# Side-chain changes in an antibody Fv against fission yeast Yaf9

The site on the *Schizosaccharomyces pombe* AF-9 homolog (Yaf9) consists largely of β-strands that mix charged side chains with aromatic and aliphatic ones. A binder must cover the nonpolar groups while supplying partners for the polar groups it shields from water.

Target sequence: MAPNTRVSKCQISRPILVGNDAKPLTKEEKEKAPTDHTHTWRIFVEGVDGEDISKWVRKVVFKLHDTYNNPTRTIESPPFEVIETGWGEFDIMVRIFFAPEAHEKALTFYHHLKLHPYGPRMEEMKASGGLVESVQYEEIVFNEPFEYTYKLLSQNPIGDGHGLAVESEPDHPFSQQLEQDEADKLDFAIQEVKKTIEMYKQQVQSLQGQKSSTPVE

Starting Fv: VH: QVQLVQSGAEVKKPGASVKVSCKASGYTFTSYYMNWVRQAPGQGLEWIGVINPSRGSTWLDQKFKDRVTITVDKSTSTAYMELSSLRSEDTAVYYCARSGYVQKSGGDYFDYWGQGTLVTVSS VL: EIVLTQSPATLSLSPGERATLSCRASQSVEYSGYSYMNWFQQKPGQPPKLLIHDASNRATGVPSRFSGSGSGTDFTLTISSLEPEDFAVYFCQQYSDWPYTFGGGTKVEIK

Predicted structure:
């Protein structure tokens, strides 16, 4: 492998959803579940707007409460989820592993499993018969990604400007290389990144101007 | 630059509670996980738990779960660990330690530590 | 929970000598070529200081006489030529699985 092939001065992000849903067991489901279990629930990691994240996510590990059989659950293909039954709410550790070619370390999220109606939507959840969702929008940020990761993510952009690469701090090295067989798509992604960088530079300049113009008393 | 400054030493009786603070400076407080680790006198290190300061979500080692609460105050860039129902074996130096970026790829290293807070539990 | 066993418990050496410290994990701490194993140095009255992350990478400001190696379950910290400031306790630490755990430490002391 060629040494130091990261794309310098570059950050690129991908939105994901990390969360759970749950509902009370039906009569039929209770017959097949342990007698003290009250709910079925599903913990998951998925893309936004139907994105297939398996292109850059190799596996997801869900660490369940110690009372579950084989509480460390490794999911190596989509859907990245675990479906179980239970009675209690507990913290689940979610670790996302990337393709080896990306040379990126795993990323960890902590999720509190929700089974019972809660929060501002509590009455809506009660009215639905106890259907519960607890889902967090997360952005995974790849700082100075390997060219493999940069190319993969740049070829699969998402709308709203999310997931586009942006220029990182000026003190980071730069060594971008692009595959030419998809040059038109890559040129478009680069243009969008440059537009985004210019917008952020203007925002930073505006904030710095406000700070430097503050009177000293 | 990055600095974690903890509250001062505490002397407590068995059954009491203690709340240790850790004030962060020199970096964006909500961008990194904050951990608590303890060390009994002459002993090794024991991880207690972690908090995502941005979301407030935590994970606590099972042996502390019923007695430990980890929280943050974003407005003061301060993390807190409260340990209740103190016992003599809880006598230790308690450290806060910063680790990996929240929501970013990368390693999860304890790269900066507070100076430690000695908690002594004696009757 | 992953148990880390460090050996020896105490290493008595003179300045200028080579120190070799061992850490063995009860299960593999490796995935995709990455080892989730770190090394810390601790001097009396001070917090731990990160020396090596991910088995072999020196932390910022750590002298080149410190090196880490190993994979899977067996890891080594080497100090090529001991300096007076290197007499301390050294801990390995894994972050492959929760809870994160530390080894019992190796005390490097003056012979």
């Amino acid at each position: 492998m060629a040494p130091n092939t990261r794309v310098s001065k570059c950050q690129i992000s991908r939105p994901i959803l990390v969360g759970n849903d749950a509902k009370p067991l039906t009569k039929e489901e209770k017959e097949k579940a342990p007698t003290d279990h009250t709910h079925t629930w599903r913990i998951f990691v998925e893309g936004v707007d139907g994105e297939d994240i398996s292109k850059w996510v190799r596996k997801v590990v869900f660490k369940l409460h110690d009372t579950y059989n084989n509480p460390t659950r490794t999911i190596e293909s989509p859907p990245f989820e675990v479906i179980e039954t239970g009675w209690g709410e507990f913290d689940i550790m979610v670790r996302i592993f990337f393709a080896p070619e990306a040379h990126e370390k795993a990323l960890t999220f902590y999720h509190h499993l929700k089974l019972h109606p809660y929060g501002p939507r509590m009455e809506e959840m009660k009215a639905s018969g106890g259907l519960v969702e607890s889902v967090q929008y997360e952005e995974i940020v790849f700082n100075e990604p390997f060219e493999y990761t940069y190319k993969l993510l740049s070829q699969n952009p998402i709308g709203d400007g999310h997931g586009l690469a942006v220029e990182s701090e000026p003190d980071h090295p730069f060594s971008q290389q692009l595959e030419q067989d998809e040059a038109d798509k890559l040129d478009f992604a680069i243009q969008e990144v440059k537009k985004t960088i210019e917008m952020y530079k203007q925002q930073v300049q505006s904030l710095q101007g406000q700070k430097s113009s503050t009177p000293v008393e | 630059q990055v600095q974690l400054v903890q509250s001062g030493a505490e002397v407590k009786k068995p059954g009491a509670s203690v709340k240790v603070s850790c004030k962060a400076s020199g970096y964006t407080f909500t961008s990194y996980y904050m951990n608590w680790v303890r060390q009994a006198p002459g002993q090794g290190l024991e991880w207690i738990g972690v908090i995502n300061p941005s979301r407030g979500s935590t994970w606590l080692d099972q042996k502390f779960k019923d007695r430990v609460t980890i929280t943050v105050d974003k407005s003061t860039s301060t993390a807190y660990m409260e340990l209740s129902s103190l016992r003599s074996e809880d006598t230790a130096v308690y450290y806060c330690a910063r680790s990996g970026y929240v929501q970013k790829s990368g390693g999860d290293y304890f790269d900066y530590w507070g100076q430690g807070t000695l908690v002594t539990v004696s009757s | 929970e992953i148990v880390l066993t460090q050996s020896p418990a105490t290493l008595s050496l003179s300045p200028g000598e080579r120190a070799t410290l061992s850490c063995r994990a009860s299960q593999s701490v490796e995935y995709s070529g990455y080892s989730y194993m770190n090394w810390f140095q601790q001097k009396p009255g001070q917090p731990p200081k990160l020396l090596i992350h991910d088995a072999s990478n020196r932390a910022t400001g750590v002298p080149s006489r410190f090196s880490g190696s190993g994979s899977g379950t067996d890891f080594t910290l080497t100090i090529s030529s001991l300096e007076p400031e290197d007499f301390a306790v050294y801990f390995c630490q894994q972050y492959s699985d929760w809870p994160y755990t530390f080894g019992g430490g190796t005390k490097v002391e003056i012979k």

All structures and binding effects were computed, and none was measured. Binder residues carry H: (heavy) or L: (light) and are numbered sequentially along each chain; target residues have no prefix. Each mutant was compared with the best design so far, called the parent.

## CDR-H2 and the base of CDR-H3

The first mutant combined H:R55G and H:S99E. H:R55 formed a salt bridge with E138 and a hydrogen bond to the Y137 backbone, whereas H:S99 had no stable contact. The pair was predicted to diminish binding. No reliable pose emerged, so loss of the arginine's interactions was only a possible cause.

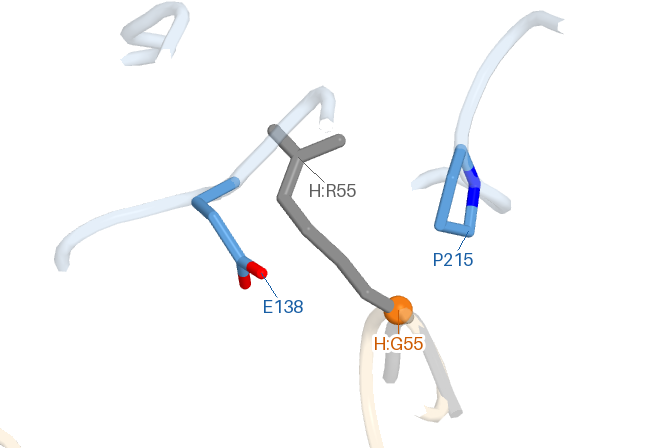
H:R55G near E138 and P215, with the old binder overlaid on the new pose (old side chain gray, new orange, target blue). In every panel, a dashed line is a polar contact in that particular model; a bond that most other predictions lack is treated as absent in the text.

H:R55G was next paired with H:S99Y, removing the same arginine contacts. This was predicted to be severely damaging, again without a trustworthy pose. Tyrosine may have been harder than glutamate to accommodate at the loop's base.

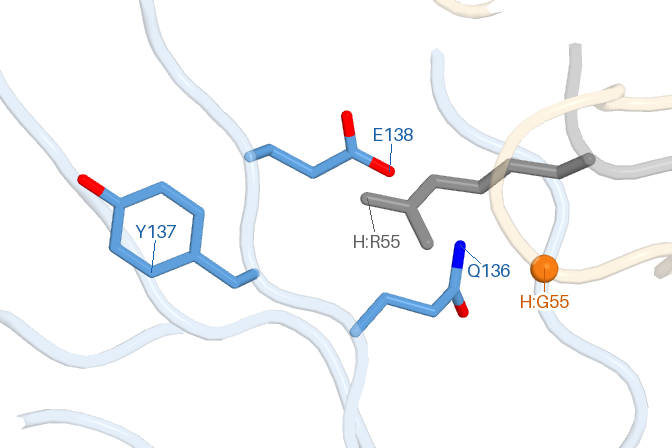
H:R55G with Q136, Y137 and E138.

## CDR-H3, CDR-H2 and the V141 strand

H:K104R and H:S105T replaced a lysine lying against V141 and a serine hydrogen-bonded to E104 and the V141 backbone. Predicted binding was essentially unchanged. H:R104 met N143, while H:T105 bonded to both of the serine's partners and packed against F98, E104 and F142. Losses elsewhere, including the H:W59 contact with M93, may have offset these gains.

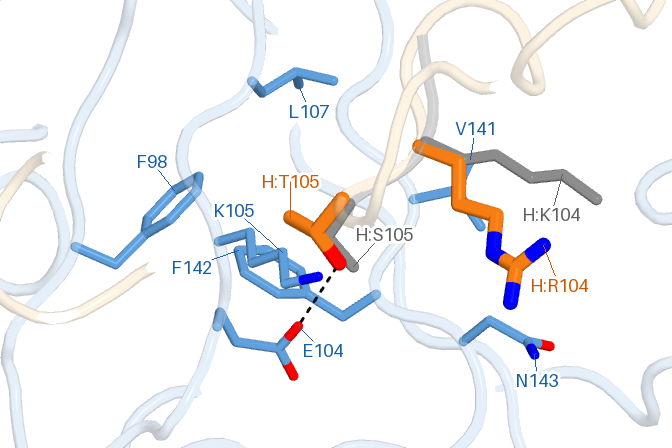
H:S105T and H:K104R with F98, E104, V141, F142 and N143.

Another mutant combined H:R55G, at the E138 salt bridge, with H:S99E and H:D108Y, at positions lacking stable contacts. It was predicted to be tolerated, without gain. The pose shifted, and of the three only H:E99 grazed the target, at Y110. H:D108Y apparently compensated for the otherwise damaging pair, although the contacts did not show how.

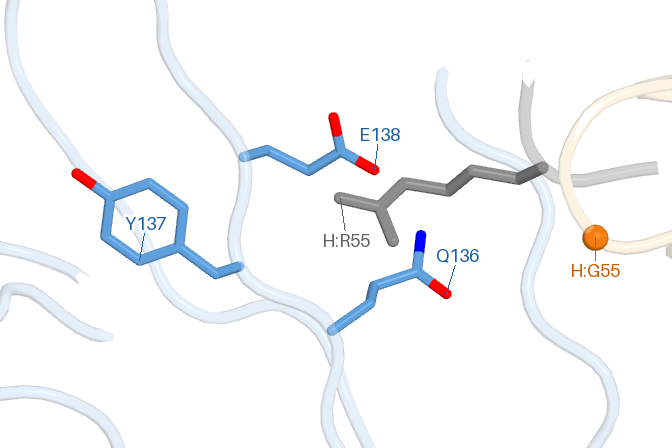
H:R55G in the triple mutant, beside Q136, Y137 and E138.

H:S105V alone replaced the serine bonded to E104 and V141. It was predicted to boost binding and became the parent. Valine packed against F98, E104 and F142 and made a main-chain hydrogen bond with V141. In this pose, the partly aromatic patch probably suited a nonpolar side chain.

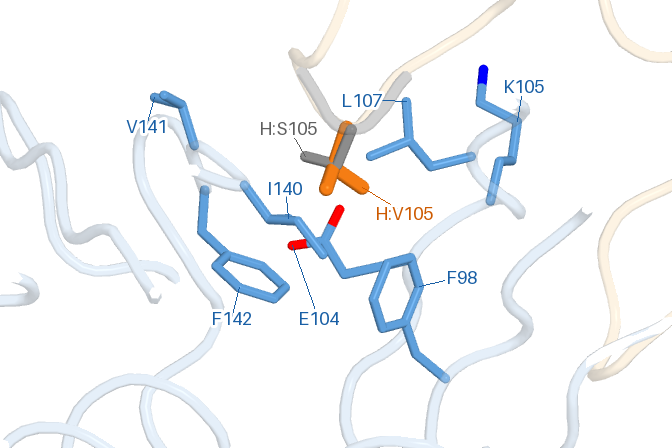
H:S105V with F98, E104, V141 and F142.

H:Q103I and H:K104R altered a glutamine bonded to E138 and the V141 backbone, and a lysine now resting on N143. The combination was predicted to be damaging. H:I103 kept the backbone bond and touched E139, while H:R104 contacted V141 and N143. Losing the E138 bond may have contributed, but neither mutation was isolated.

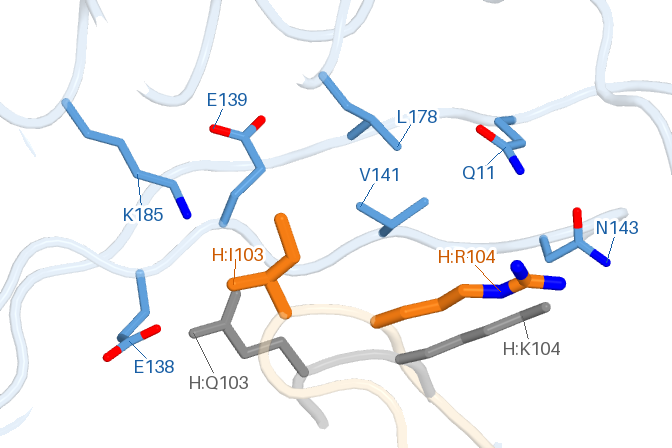
H:Q103I and H:K104R with E138, E139, V141 and N143.

H:S54K, H:W59M and H:Q103V changed a serine without stable contacts, a tryptophan covering D91, M93 and Y110, and the same glutamine. Modelled binding stayed level, and the parent was retained. H:K54 formed salt bridges with E138 and E182, H:M59 added I92 to the tryptophan's partners, and H:V103 kept only the V141 bond. The new charge pairs perhaps made up for the glutamine's lost bond.

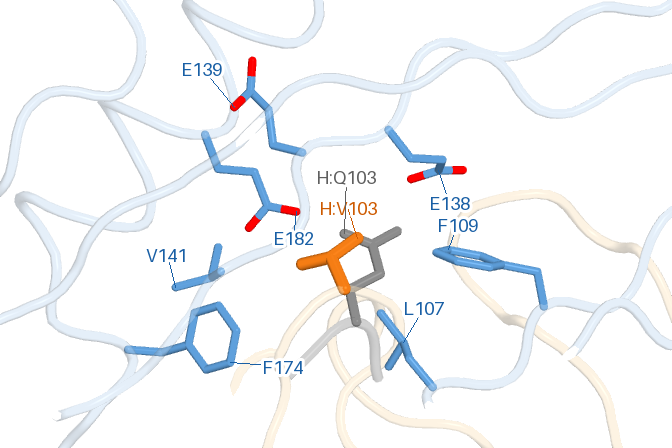
H:Q103V with F109, E138, E139 and V141.

H:V102R, H:Q103V and H:V105S replaced a valine with no lasting contact, the glutamine bonded to E138 and V141, and the valine against F98, E104 and F142. This mutant was predicted to be slightly advantageous and became the parent. In a shifted pose, H:R102 only brushed E138, E139, V141 and E182, H:V103 disengaged, and H:S105 grazed K105 and N143. Positive charge near the glutamates, or a new bond from H:Y101 to E138, may have helped.

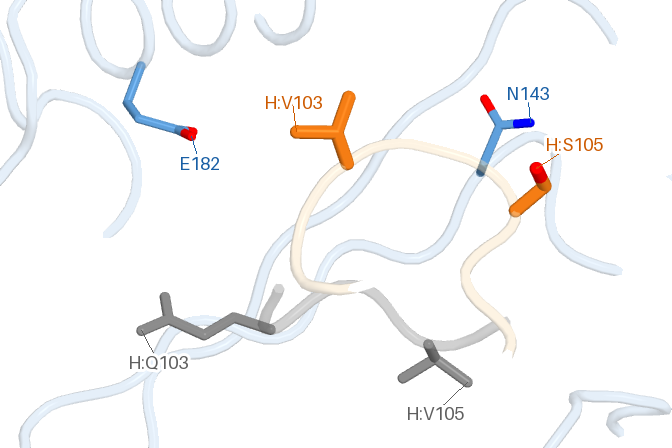
H:V105S and H:Q103V near N143 and E182, with the old binder overlaid on the new pose.

## The heavy framework and CDR-L1

H:Q62R and L:S32N changed a glutamine lightly touching H65 and D66 and a serine that contacted P100 and bonded to its backbone. The pair was predicted to be neutral and was not kept. H:R62 gained a salt bridge with D66, while L:N32 touched P100 without the hydrogen bond. Gains and losses plausibly cancelled as the pose moved.

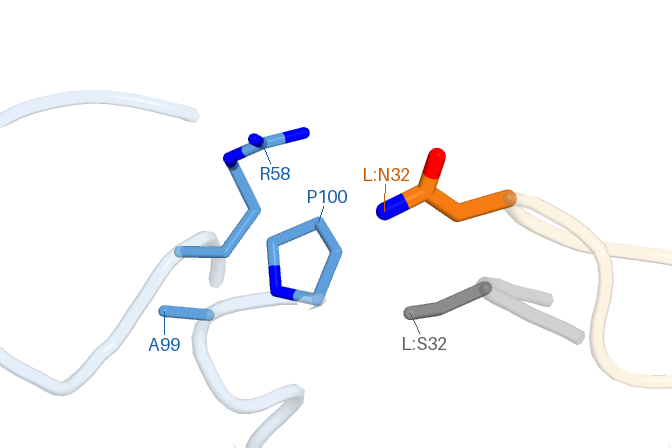
L:S32N with R58, A99 and P100.

## The CDR-H3 tip and CDR-L1

H:R102T removed the arginine loosely associated with the glutamates and V141. Predicted binding hardly changed, and the parent stood. The pose shifted and threonine found no stable partner, suggesting that the arginine contributed little in this parent.

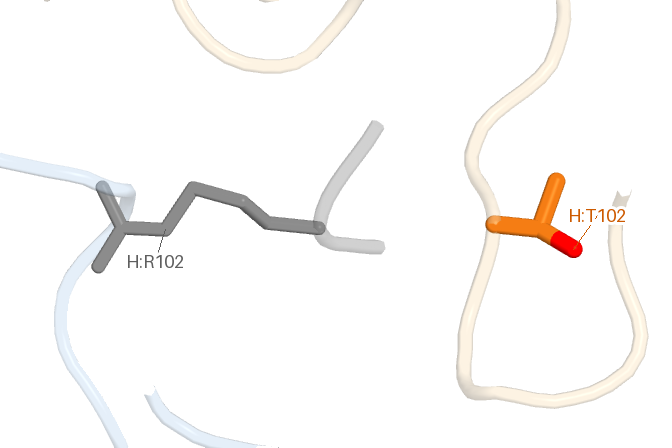
H:R102T, with the old binder overlaid on the new pose and no target residue near enough to draw.

H:V103I and H:K104T replaced the disengaged valine and a lysine lying on N143. Together they were predicted to boost binding greatly, and both were carried forward. In a new pose, H:I103 packed against V141, N143, P173 and F174. H:T104 contacted E104 and F142 and hydrogen-bonded with K105 and the backbones of V141 and N143. H:R102 also gained a main-chain bond with V141. Both new residues are β-branched and favor extended backbones, which may have helped the loop pair with this strand; their separate contributions were unresolved.

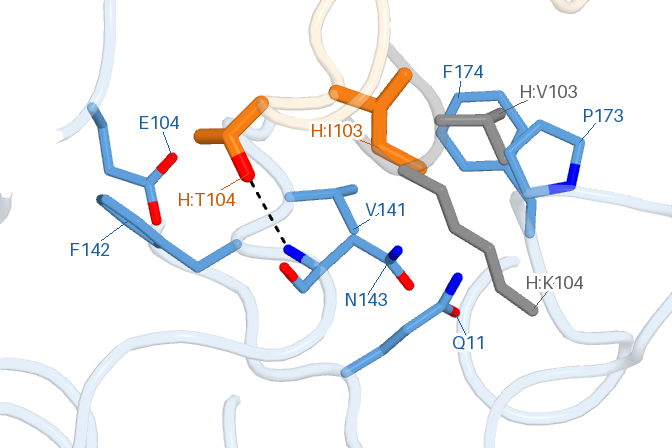
H:K104T and H:V103I with E104, V141, F142, N143, P173 and F174, with the old binder overlaid on the new pose.

L:S32Q lengthened a serine that no longer had a stable contact. It was predicted to be tolerated but was not adopted. Glutamine only skimmed R58, F98 and P100, probably too lightly to matter.

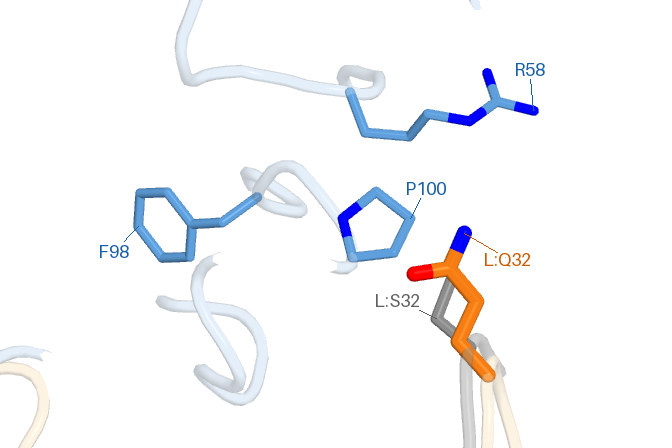
L:S32Q with R58, F98 and P100.

H:R102T, H:S105V and L:G33D were then combined. H:R102 now lay against F109 and F174 and bonded to the E139 and V141 backbones, H:S105 bonded to N143, and L:G33 had no stable partner. The mutant was predicted to diminish binding. H:T102 merely grazed F109, L:D33 stayed unengaged, and H:V105 regained its earlier contacts as the pose shifted. H:Y101 lost F109 and E138, suggesting a less favorable placement of the loop.

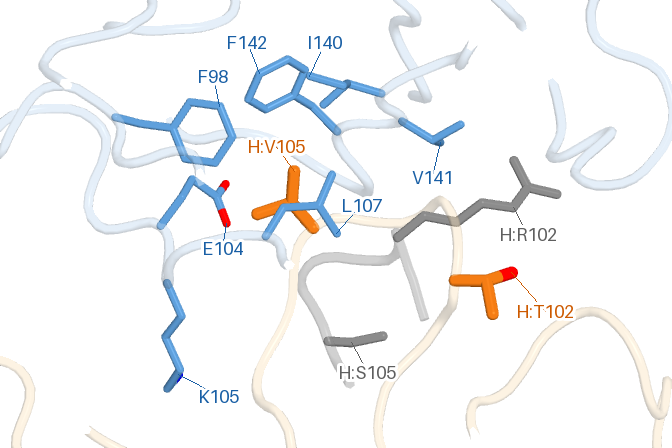
H:S105V and H:R102T with F98, E104, V141 and F142, with the old binder overlaid on the new pose.

H:R102T alone removed that same arginine from F109 and F174. It was predicted to be severely damaging. Threonine retained F109 and both backbone bonds but missed F174, and in the shifted pose H:D108 lost its bonds to R95 and T108. Arginine's reach apparently mattered once the loop lay along the strand. The contacts did not explain why the preceding triple mutant suffered less.

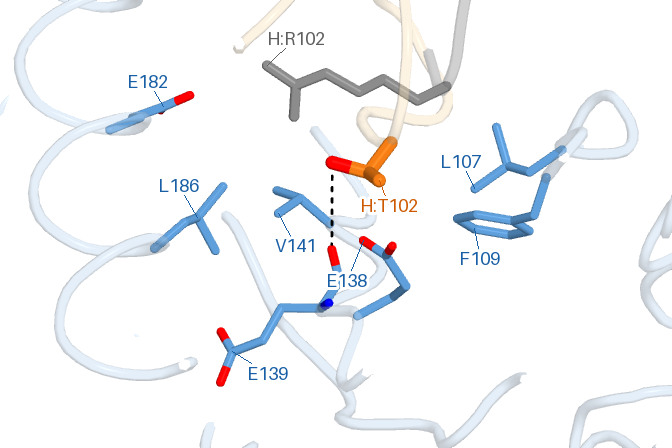
H:R102T with F109, E138, E139, V141 and E182.

## The resulting interface

The best design carried H:V102R, H:Q103I and H:K104T relative to the start. It had a confidently modelled interface and was predicted to bind far better than the starting Fv.

Final Fv: VH: QVQLVQSGAEVKKPGASVKVSCKASGYTFTSYYMNWVRQAPGQGLEWIGVINPSRGSTWLDQKFKDRVTITVDKSTSTAYMELSSLRSEDTAVYYCARSGYRITSGGDYFDYWGQGTLVTVSS VL: EIVLTQSPATLSLSPGERATLSCRASQSVEYSGYSYMNWFQQKPGQPPKLLIHDASNRATGVPSRFSGSGSGTDFTLTISSLEPEDFAVYFCQQYSDWPYTFGGGTKVEIK

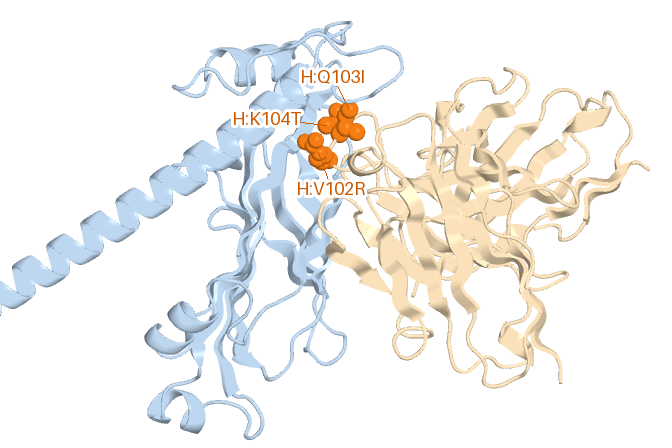
The final complex, with the target pale blue, the binder pale orange and side chains differing from the start as orange spheres.

The predictions favored a CDR-H3 paired through its backbone with V141. This arrangement used a long arginine at H:102 against F109 and F174, a nonpolar isoleucine at H:103 against V141, P173 and F174, and a small, β-branched threonine at H:104. H:Y101 and H:S105 flanked them with hydrogen bonds to E138 and N143.

Around this loop, the models retained aromatic residues on Y110 (H:Y33, H:W59 and L:W98) and acids opposite K63, R95 and K105 (L:D97, H:D108 and L:D54), although most were never varied. They disfavored threonine at H:102 in the engaged loop, and glycine at H:55 combined with a larger H:99, except in the mutant that also carried H:D108Y. Valine at H:105 was predicted to help in the starting design but should not be assumed to transfer to another loop arrangement, and mutants with extra salt bridges from H:54 or H:62 brought no net predicted gain.